The target was a DUF559 domain-containing protein from an unclassified Asticcacaulis.

Target sequence: MKRDIRKLALAKEMRRELTTPEFLLWDRLKHRDGDGIAFRRQHPKGPYILDFYCHKVKLCVEVDGALHDPDRDERRDRWLNEQGIEVYRIPAGEIFRDPDGAADGVWLTVVARLSQK

Starting minibinder sequence: QRRERRRKAAIIVALLANAAKDLGLSPELFRRLLRAVKHYFRANGGDFDAFYNFIKTEKFREILKRFARRFRRRLRRRRRRQ

Predicted complex (target, then binder):
Amino acid sequence: MKRDIRKLALAKEMRRELTTPEFLLWDRLKHRDGDGIAFRRQHPKGPYILDFYCHKVKLCVEVDGALHDPDRDERRDRWLNEQGIEVYRIPAGEIFRDPDGAADGVWLTVVARLSQK
Amino acid sequence: QRRERRRKAAIIVALLANAAKDLGLSPELFRRLLRAVKHYFRANGGDFDAFYNFIKTEKFREILKRFARRFRRRLRRRRRRQ
């Protein structure tokens, strides 16, 4: 009885997590590429928690929901830029429509930043 | 204007197709590249002139080679090594 309720709660949480734009993107970013580059999820940086962060190229990837506040994003992005961190911002709808392409765009950005270093 | 934007996009696609041909990219990998570039272009501010000049460089060709190598490896791993 108690095990069934806990199992159901865990399964529900896993299903919800699998359908979020953050998880759809993470499923495609979590694999290291041939250069050993990795993203971290929910990475704390100063006063902020970054959706995804790659330290090797100082790239922050942020998923914007429909209710994001542009003014808060501007202040956050400015602070991150002052730390040398580039912000790659993706609307959630773009991820839902083309999760593979959205992730590939992130990886193209990573490769481009490696080539500029 | 939308018409000018479409014309510039067509020019970029043509340049990418030439680079893909020179690098021997499969049609499937080229389609993946086009999608990646679309997302990349939007996320980086949509400056057609800057991007046009960038994709003509040898540095961009190096980026394409690394991108292609990544896809070949990750495609296999994504399928759990069949």

All structures and binding effects described here were computed, not measured.

## Design 1

His39Ser/Glu62Pro ranked far worse than the starting design. In binder helix 2, His39 had lain against target Glu94, Asp98, Gly101 and Ala102, with hydrogen bonds to both acids and a backbone hydrogen bond to Tyr88. Serine kept only the Glu94 bond, and neighbouring binder Tyr40 lost contact with target Leu108 and Thr109. Position 62 had no steady target contact before or after, but proline may have disturbed helix 4.

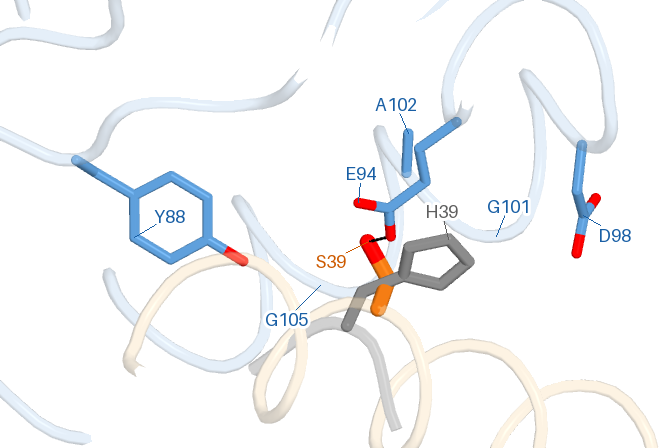
His39Ser near target Tyr88, Glu94 and Asp98, with the old side chain in gray, the new one in orange and target residues in blue. The close-ups each come from a single predicted structure, whose polar contacts are dashed; the text follows the consensus of the predictions, so the two can differ.

## Design 2

His39Ser/Arg74Lys was predicted to destabilize the starting complex. Ser39 hydrogen-bonded to target Tyr88 and Glu94 but lacked the histidine's contacts with Asp98, Gly101 and Ala102. In helix 4, Arg74 had rested against target Asp33, whereas lysine only grazed Asp104. Reduced contact at either position could have contributed.

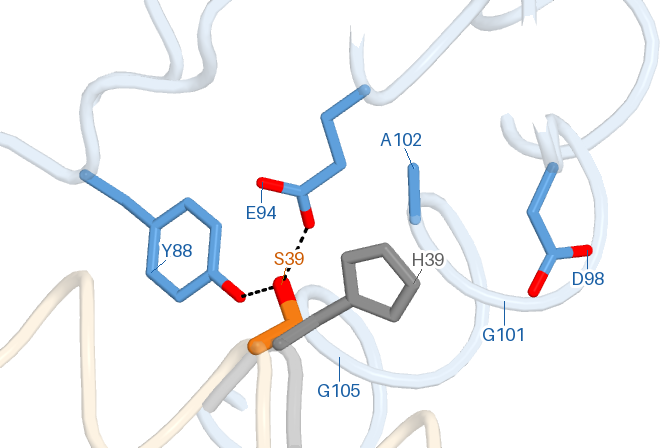
His39Ser with target Tyr88, Glu94, Asp98 and Gly101.

## Design 3

The predicted effect of His39Ser/Arg42Asn on the starting design was strongly negative. Ser39 again bonded to target Tyr88 and Glu94. One helical turn away, Arg42 had formed a salt bridge with target Glu94 and a hydrogen bond to the Arg89 backbone, while the shorter, neutral asparagine made no lasting contact. Shortening both side chains probably loosened the hold on this acidic patch.

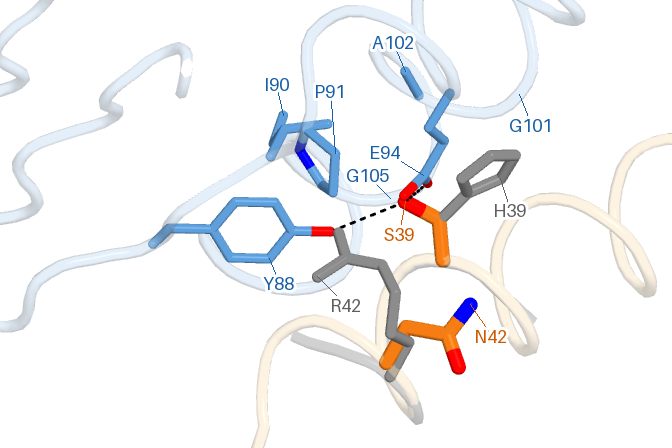
His39Ser/Arg42Asn with target Tyr88, Pro91 and Glu94.

## Design 4

Val37Trp/Arg77Ala ranked worse than the start, which remained the best design so far. Tryptophan in helix 2 settled against target Leu108, which valine had only brushed, and position 77 had no steady partner in either form. However, binder His39 lost its backbone hydrogen bond to target Tyr88, and binder Phe71 left target Asp104. The bulky indole may have gained its contact at their expense.

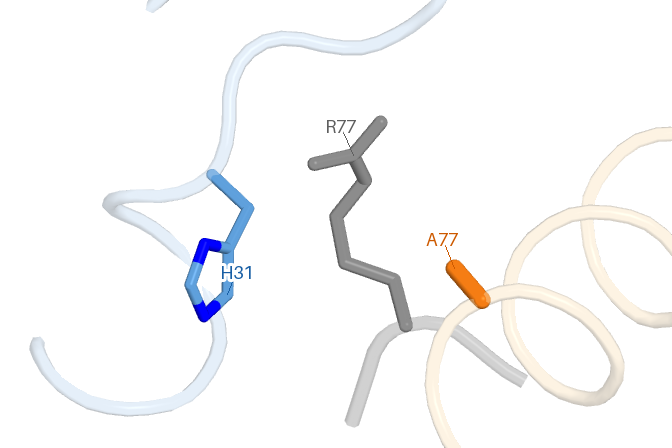
Arg77Ala with target His31.

## Design 5

Phe71Leu/Arg74Thr was predicted to stabilize the complex and became the best design so far. Both helix 4 positions lost contact: Leu71 merely skimmed target Asp104, where phenylalanine had rested, and Thr74 did not retain the arginine's contact with target Asp33. Meanwhile, binder Tyr40 reached target Ala112. Smaller side chains may have let the helices seat better, although the mutations were not tested separately.

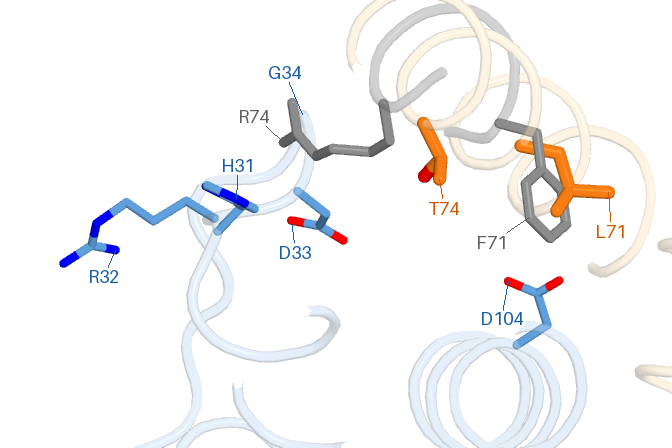
Phe71Leu/Arg74Thr with target His31, Arg32, Asp33 and Asp104.

## Design 6

Arg32Met/Arg66Lys, added to Design 5, ranked better still. Binder Arg32 had touched target Asp100 and paired with Asp104, which methionine only grazed. Arg66 had paired with target Asp35 and lain along Val111 and Leu114, whereas lysine lightly touched Val111 and Ser115. Binder Tyr40 also lost target Ala112.

In exchange, binder Arg70 gained a salt bridge to target Asp33, and binder Arg77 met target His31. Better engagement of this target loop may have outweighed the losses. Both mutations were carried forward with Phe71Leu/Arg74Thr in the best design so far.

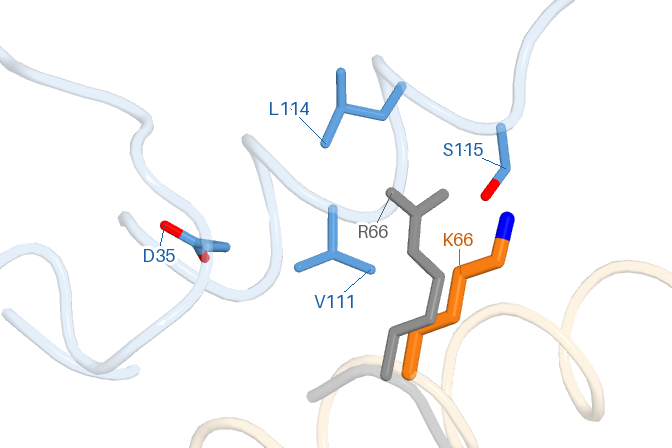
Arg66Lys with target Asp35, Val111, Leu114 and Ser115.

## Design 7

Ile63Glu/Arg78Phe ranked far worse than Design 6, and the binder could not be placed reliably. In helix 4, Ile63 had sat against target Ala112 and Ser115, while Arg78 had formed salt bridges with target Asp100 and Asp104. In that arrangement, glutamate would bring a charge to an uncharged surface, and phenylalanine could not pair with the acids.

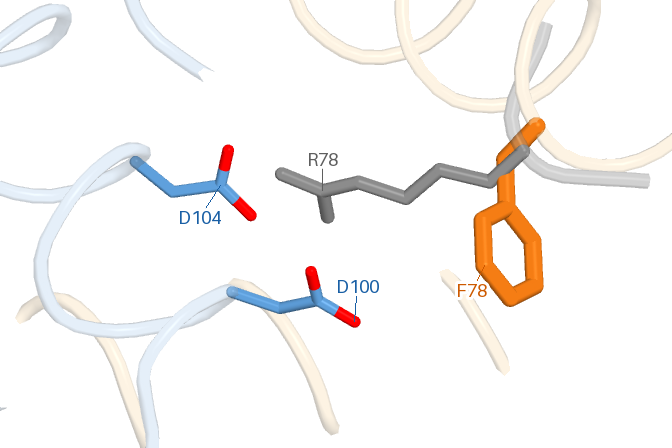
Arg78Phe with target Asp100 and Asp104, the variant superimposed on the earlier design's pose.

## Design 8

Met32Tyr/Arg78Leu had a negative predicted effect relative to Design 6. Tyr32 lost even the methionine's faint contact with target Asp104. Leu78 still touched target Asp100 but could not form salt bridges, and binder Arg70 gave up target Asp33 for Asp104 and the Arg28 backbone. Removing a positive charge beside the acids was a plausible cause.

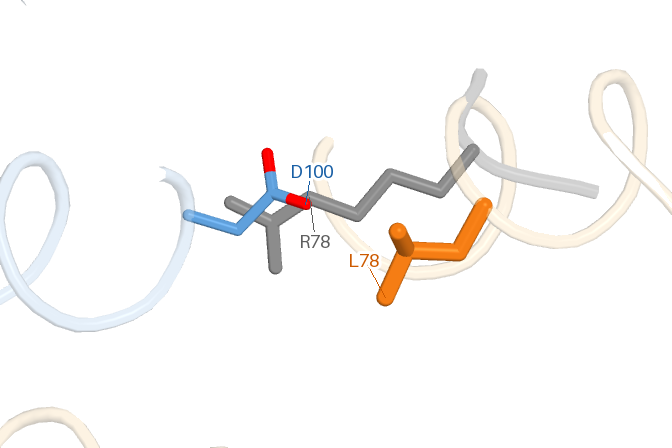
Arg78Leu with target Asp100, the old binder superimposed on the new pose.

## Design 9

Met32Phe/Arg77Tyr ranked about level with the best design so far and was not retained. Phe32 found no steady partner. Tyr77 preserved the arginine's contact with target His31 but not its salt bridge to Asp33. That bridge appeared dispensable, perhaps because binder Arg70 also paired with the same aspartate.

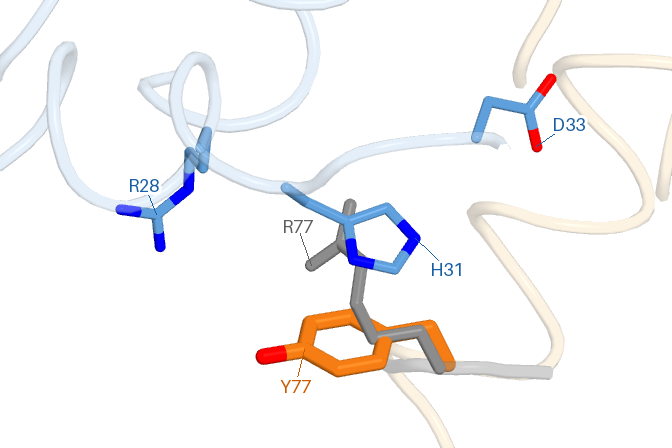
Arg77Tyr with target Arg28, His31 and Asp33.

## Design 10

His39Asp/Ile63Asn was predicted to destabilize the complex severely relative to Design 6, and no trustworthy bound structure emerged. His39 had hydrogen-bonded to target Glu94, Asp98 and the Ala102 backbone, so aspartate there would probably be repelled by the acids. Asn63 would also replace a hydrophobic contact near target Ala112 with a polar amide.

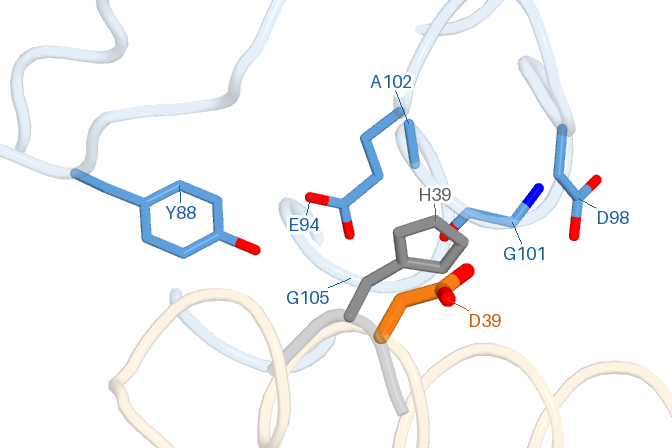
His39Asp with target Glu94, Asp98 and Ala102.

## Design 11

The predicted effect of His39Ser/Arg70His on Design 6 was roughly neutral, and neither mutation was kept. Ser39 bonded to target Tyr88 and Glu94, and binder Arg42 gained contact with target Pro91. His70 stayed against target Trp107 but lacked the arginine's salt bridges to Asp33 and Asp35 and its bonds to the His31 and Arg32 backbone. Serine was thus tolerated at position 39 in this setting; the contacts did not explain why these losses cost so little.

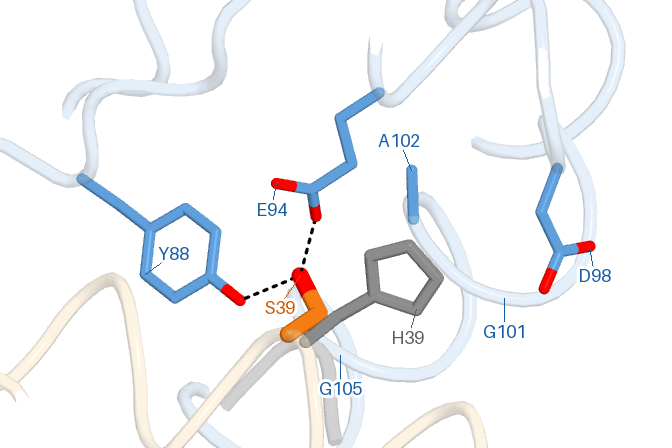
His39Ser with target Tyr88, Glu94, Asp98 and Ala102.

## Design 12

Ile63Phe/Thr74Tyr ranked far below the best design so far. Phe63 lay against target Val111 instead of Ala112 and Ser115. Thr74 had hydrogen-bonded to target Asp33 in Design 6, whereas tyrosine only brushed Asp100. The binder shifted, and despite some new contacts, its His39 lost the bond to the target Ala102 backbone and its Phe67 left target Trp107. One or both new rings were probably too large for the earlier fit.

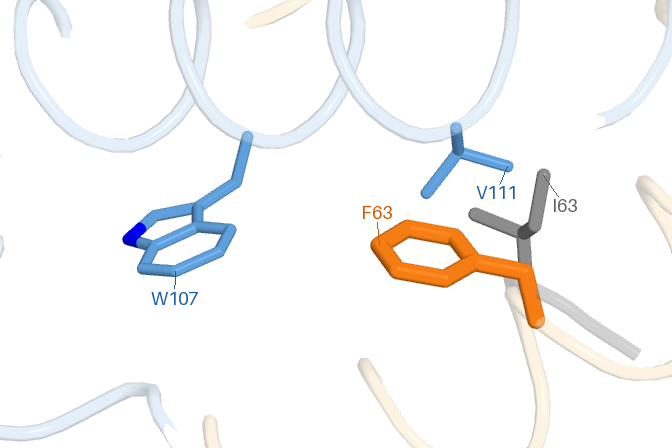
Ile63Phe with target Trp107 and Val111, the old binder superimposed on the new pose.

## Design 13

Met32Gln/Ala36Leu had a strongly negative predicted effect on Design 6, leaving the binder's position uncertain. In helix 2, Ala36 had fitted against target Asp104, which Met32 scarcely reached. An alanine in contact implies a close approach, so leucine may have pushed the helices apart, though a contribution from glutamine could not be excluded.

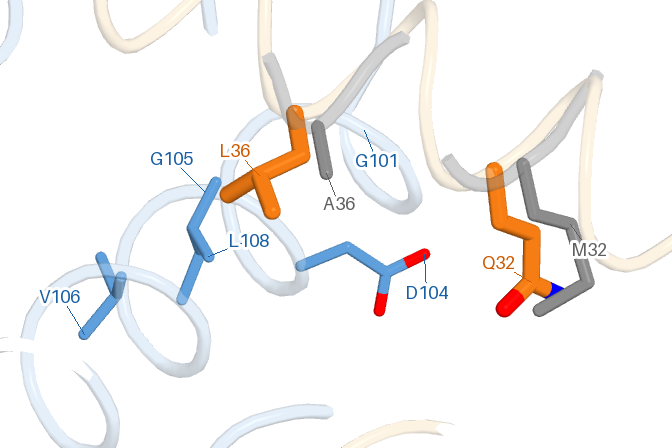
Met32Gln/Ala36Leu with target Gly101, Asp104, Gly105 and Leu108, the variant superimposed on the earlier design's pose.

## Design 14

Compared with Design 6, His39Ile/Arg77His was predicted to destabilize the complex greatly. Ile39 rested on target Tyr88 and Gly105, but its nonpolar side chain could not replace the hydrogen bonds to Glu94, Asp98 and Ala102. His77 retained neither of the arginine's target partners, His31 and Asp33. Lost polar contacts on both helices probably mattered.

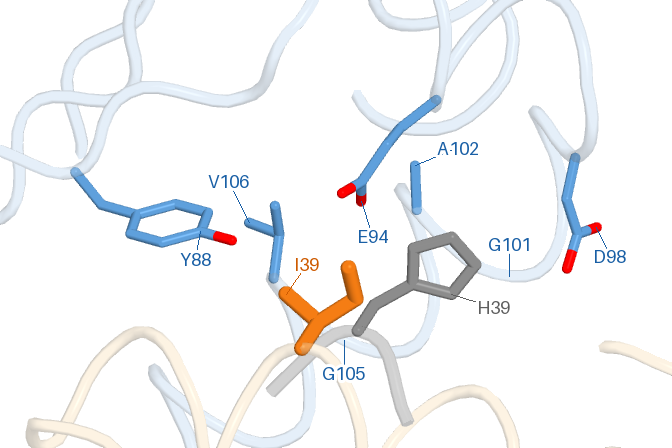
His39Ile with target Tyr88, Glu94, Asp98 and Gly105.

## Design 15

Arg42Asn/Arg70His ranked about the same as Design 6, which remained the best design so far. Asn42 reduced a salt bridge with target Glu94 to a glancing contact, and His70 again kept only target Trp107. Neither arginine seemed essential here, although a benefit from one mutation could have masked a cost from the other.

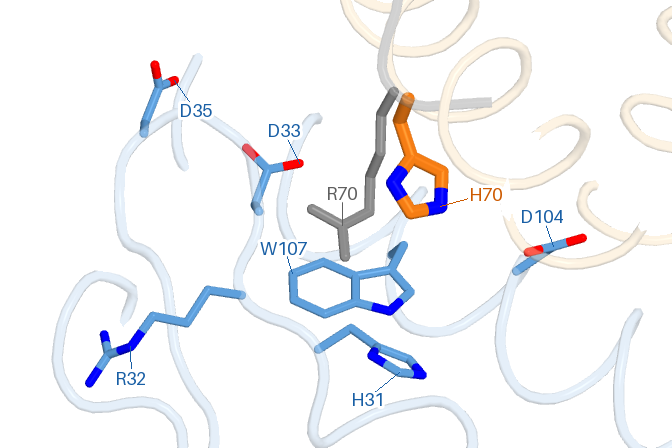
Arg70His with target His31, Arg32, Asp33, Asp35 and Trp107.

## Design 16

Arg35Trp/Arg78Leu ranked far worse than the best design so far and yielded no dependable model of the complex. Arg35 in helix 2 had paired with target Asp98, and Arg78 in helix 4 with target Asp100 and Asp104. Hydrophobic replacements presumably deprived both helices of attraction to this acidic stretch.

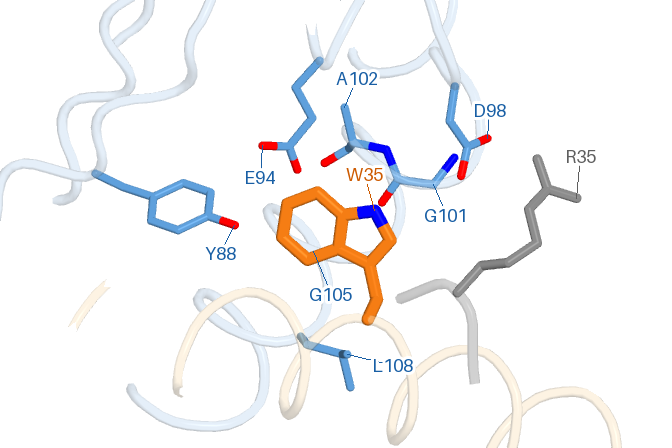
Arg35Trp with target Tyr88, Glu94, Asp98 and Gly101.

## Design 17

The predicted effect of Arg35Trp/Arg77His on Design 6 was negative. Trp35 lost the salt bridge and only skimmed target Asp98 and Gly101, while His77 disengaged from target His31 and Asp33. The decline was milder than in Design 16, suggesting that, alongside Trp35, Arg78Leu was more costly than Arg77His.

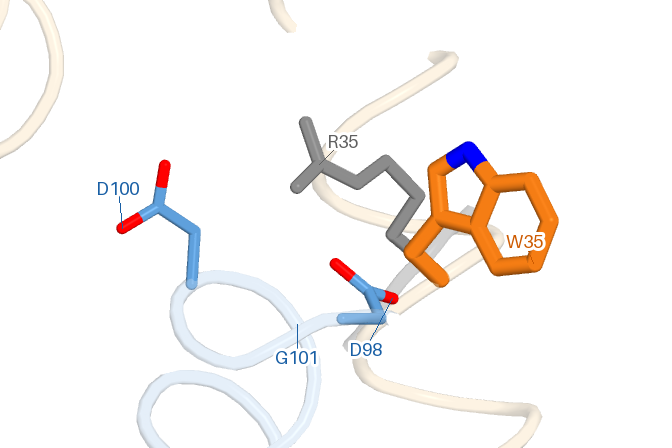
Arg35Trp with target Asp98, Asp100 and Gly101.

## Final design and target preferences

Design 6 was the best overall. It carried Arg32Met/Arg66Lys/Phe71Leu/Arg74Thr, ranked far better than the start and had a confidently predicted interface.

Final sequence: QRRERRRKAAIIVALLANAAKDLGLSPELFRMLLRAVKHYFRANGGDFDAFYNFIKTEKFREILKKFARRLRRTLRRRRRRQ

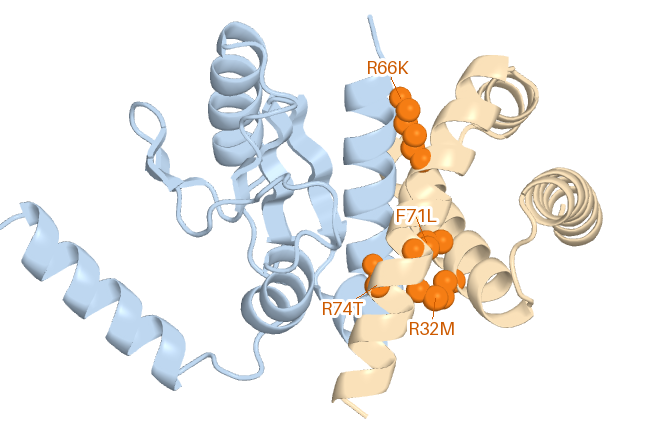
The final complex, with the target in pale blue, the binder in pale orange and side chains that differ from the start as orange spheres.

Because mutations came in pairs, preferences at single positions remained inferences. On binder helix 2, the predictions favored arginine at 35 facing target Asp98, a small residue at 36 against Asp104, and a hydrogen-bonding side chain at 39 beside Glu94. Histidine was the most dependable choice at 39: serine was tolerated only in Design 11, and designs with aspartate or isoleucine ranked far worse. Binder Tyr40 and Ala43, never mutated, covered target Leu108, Thr109 and Tyr88.

On helix 4, the predictions favored a medium-sized hydrophobic residue such as isoleucine at 63, near the unmutated Phe67 that lay against target Trp107, Leu108 and Val111. They also favored arginine or tyrosine at 77 to reach target His31, and a positive charge at 78 for target Asp100 and Asp104. Not every salt bridge appeared necessary: binder Met32 with Lys66 was preferred, as was Leu71 with Thr74, and Asn42 with His70 was tolerated. The changes to avoid, by these predictions, were added bulk at 36 or 63, acids at 39 or 63, hydrophobic replacements for Arg35 or Arg78, and proline within helix 4.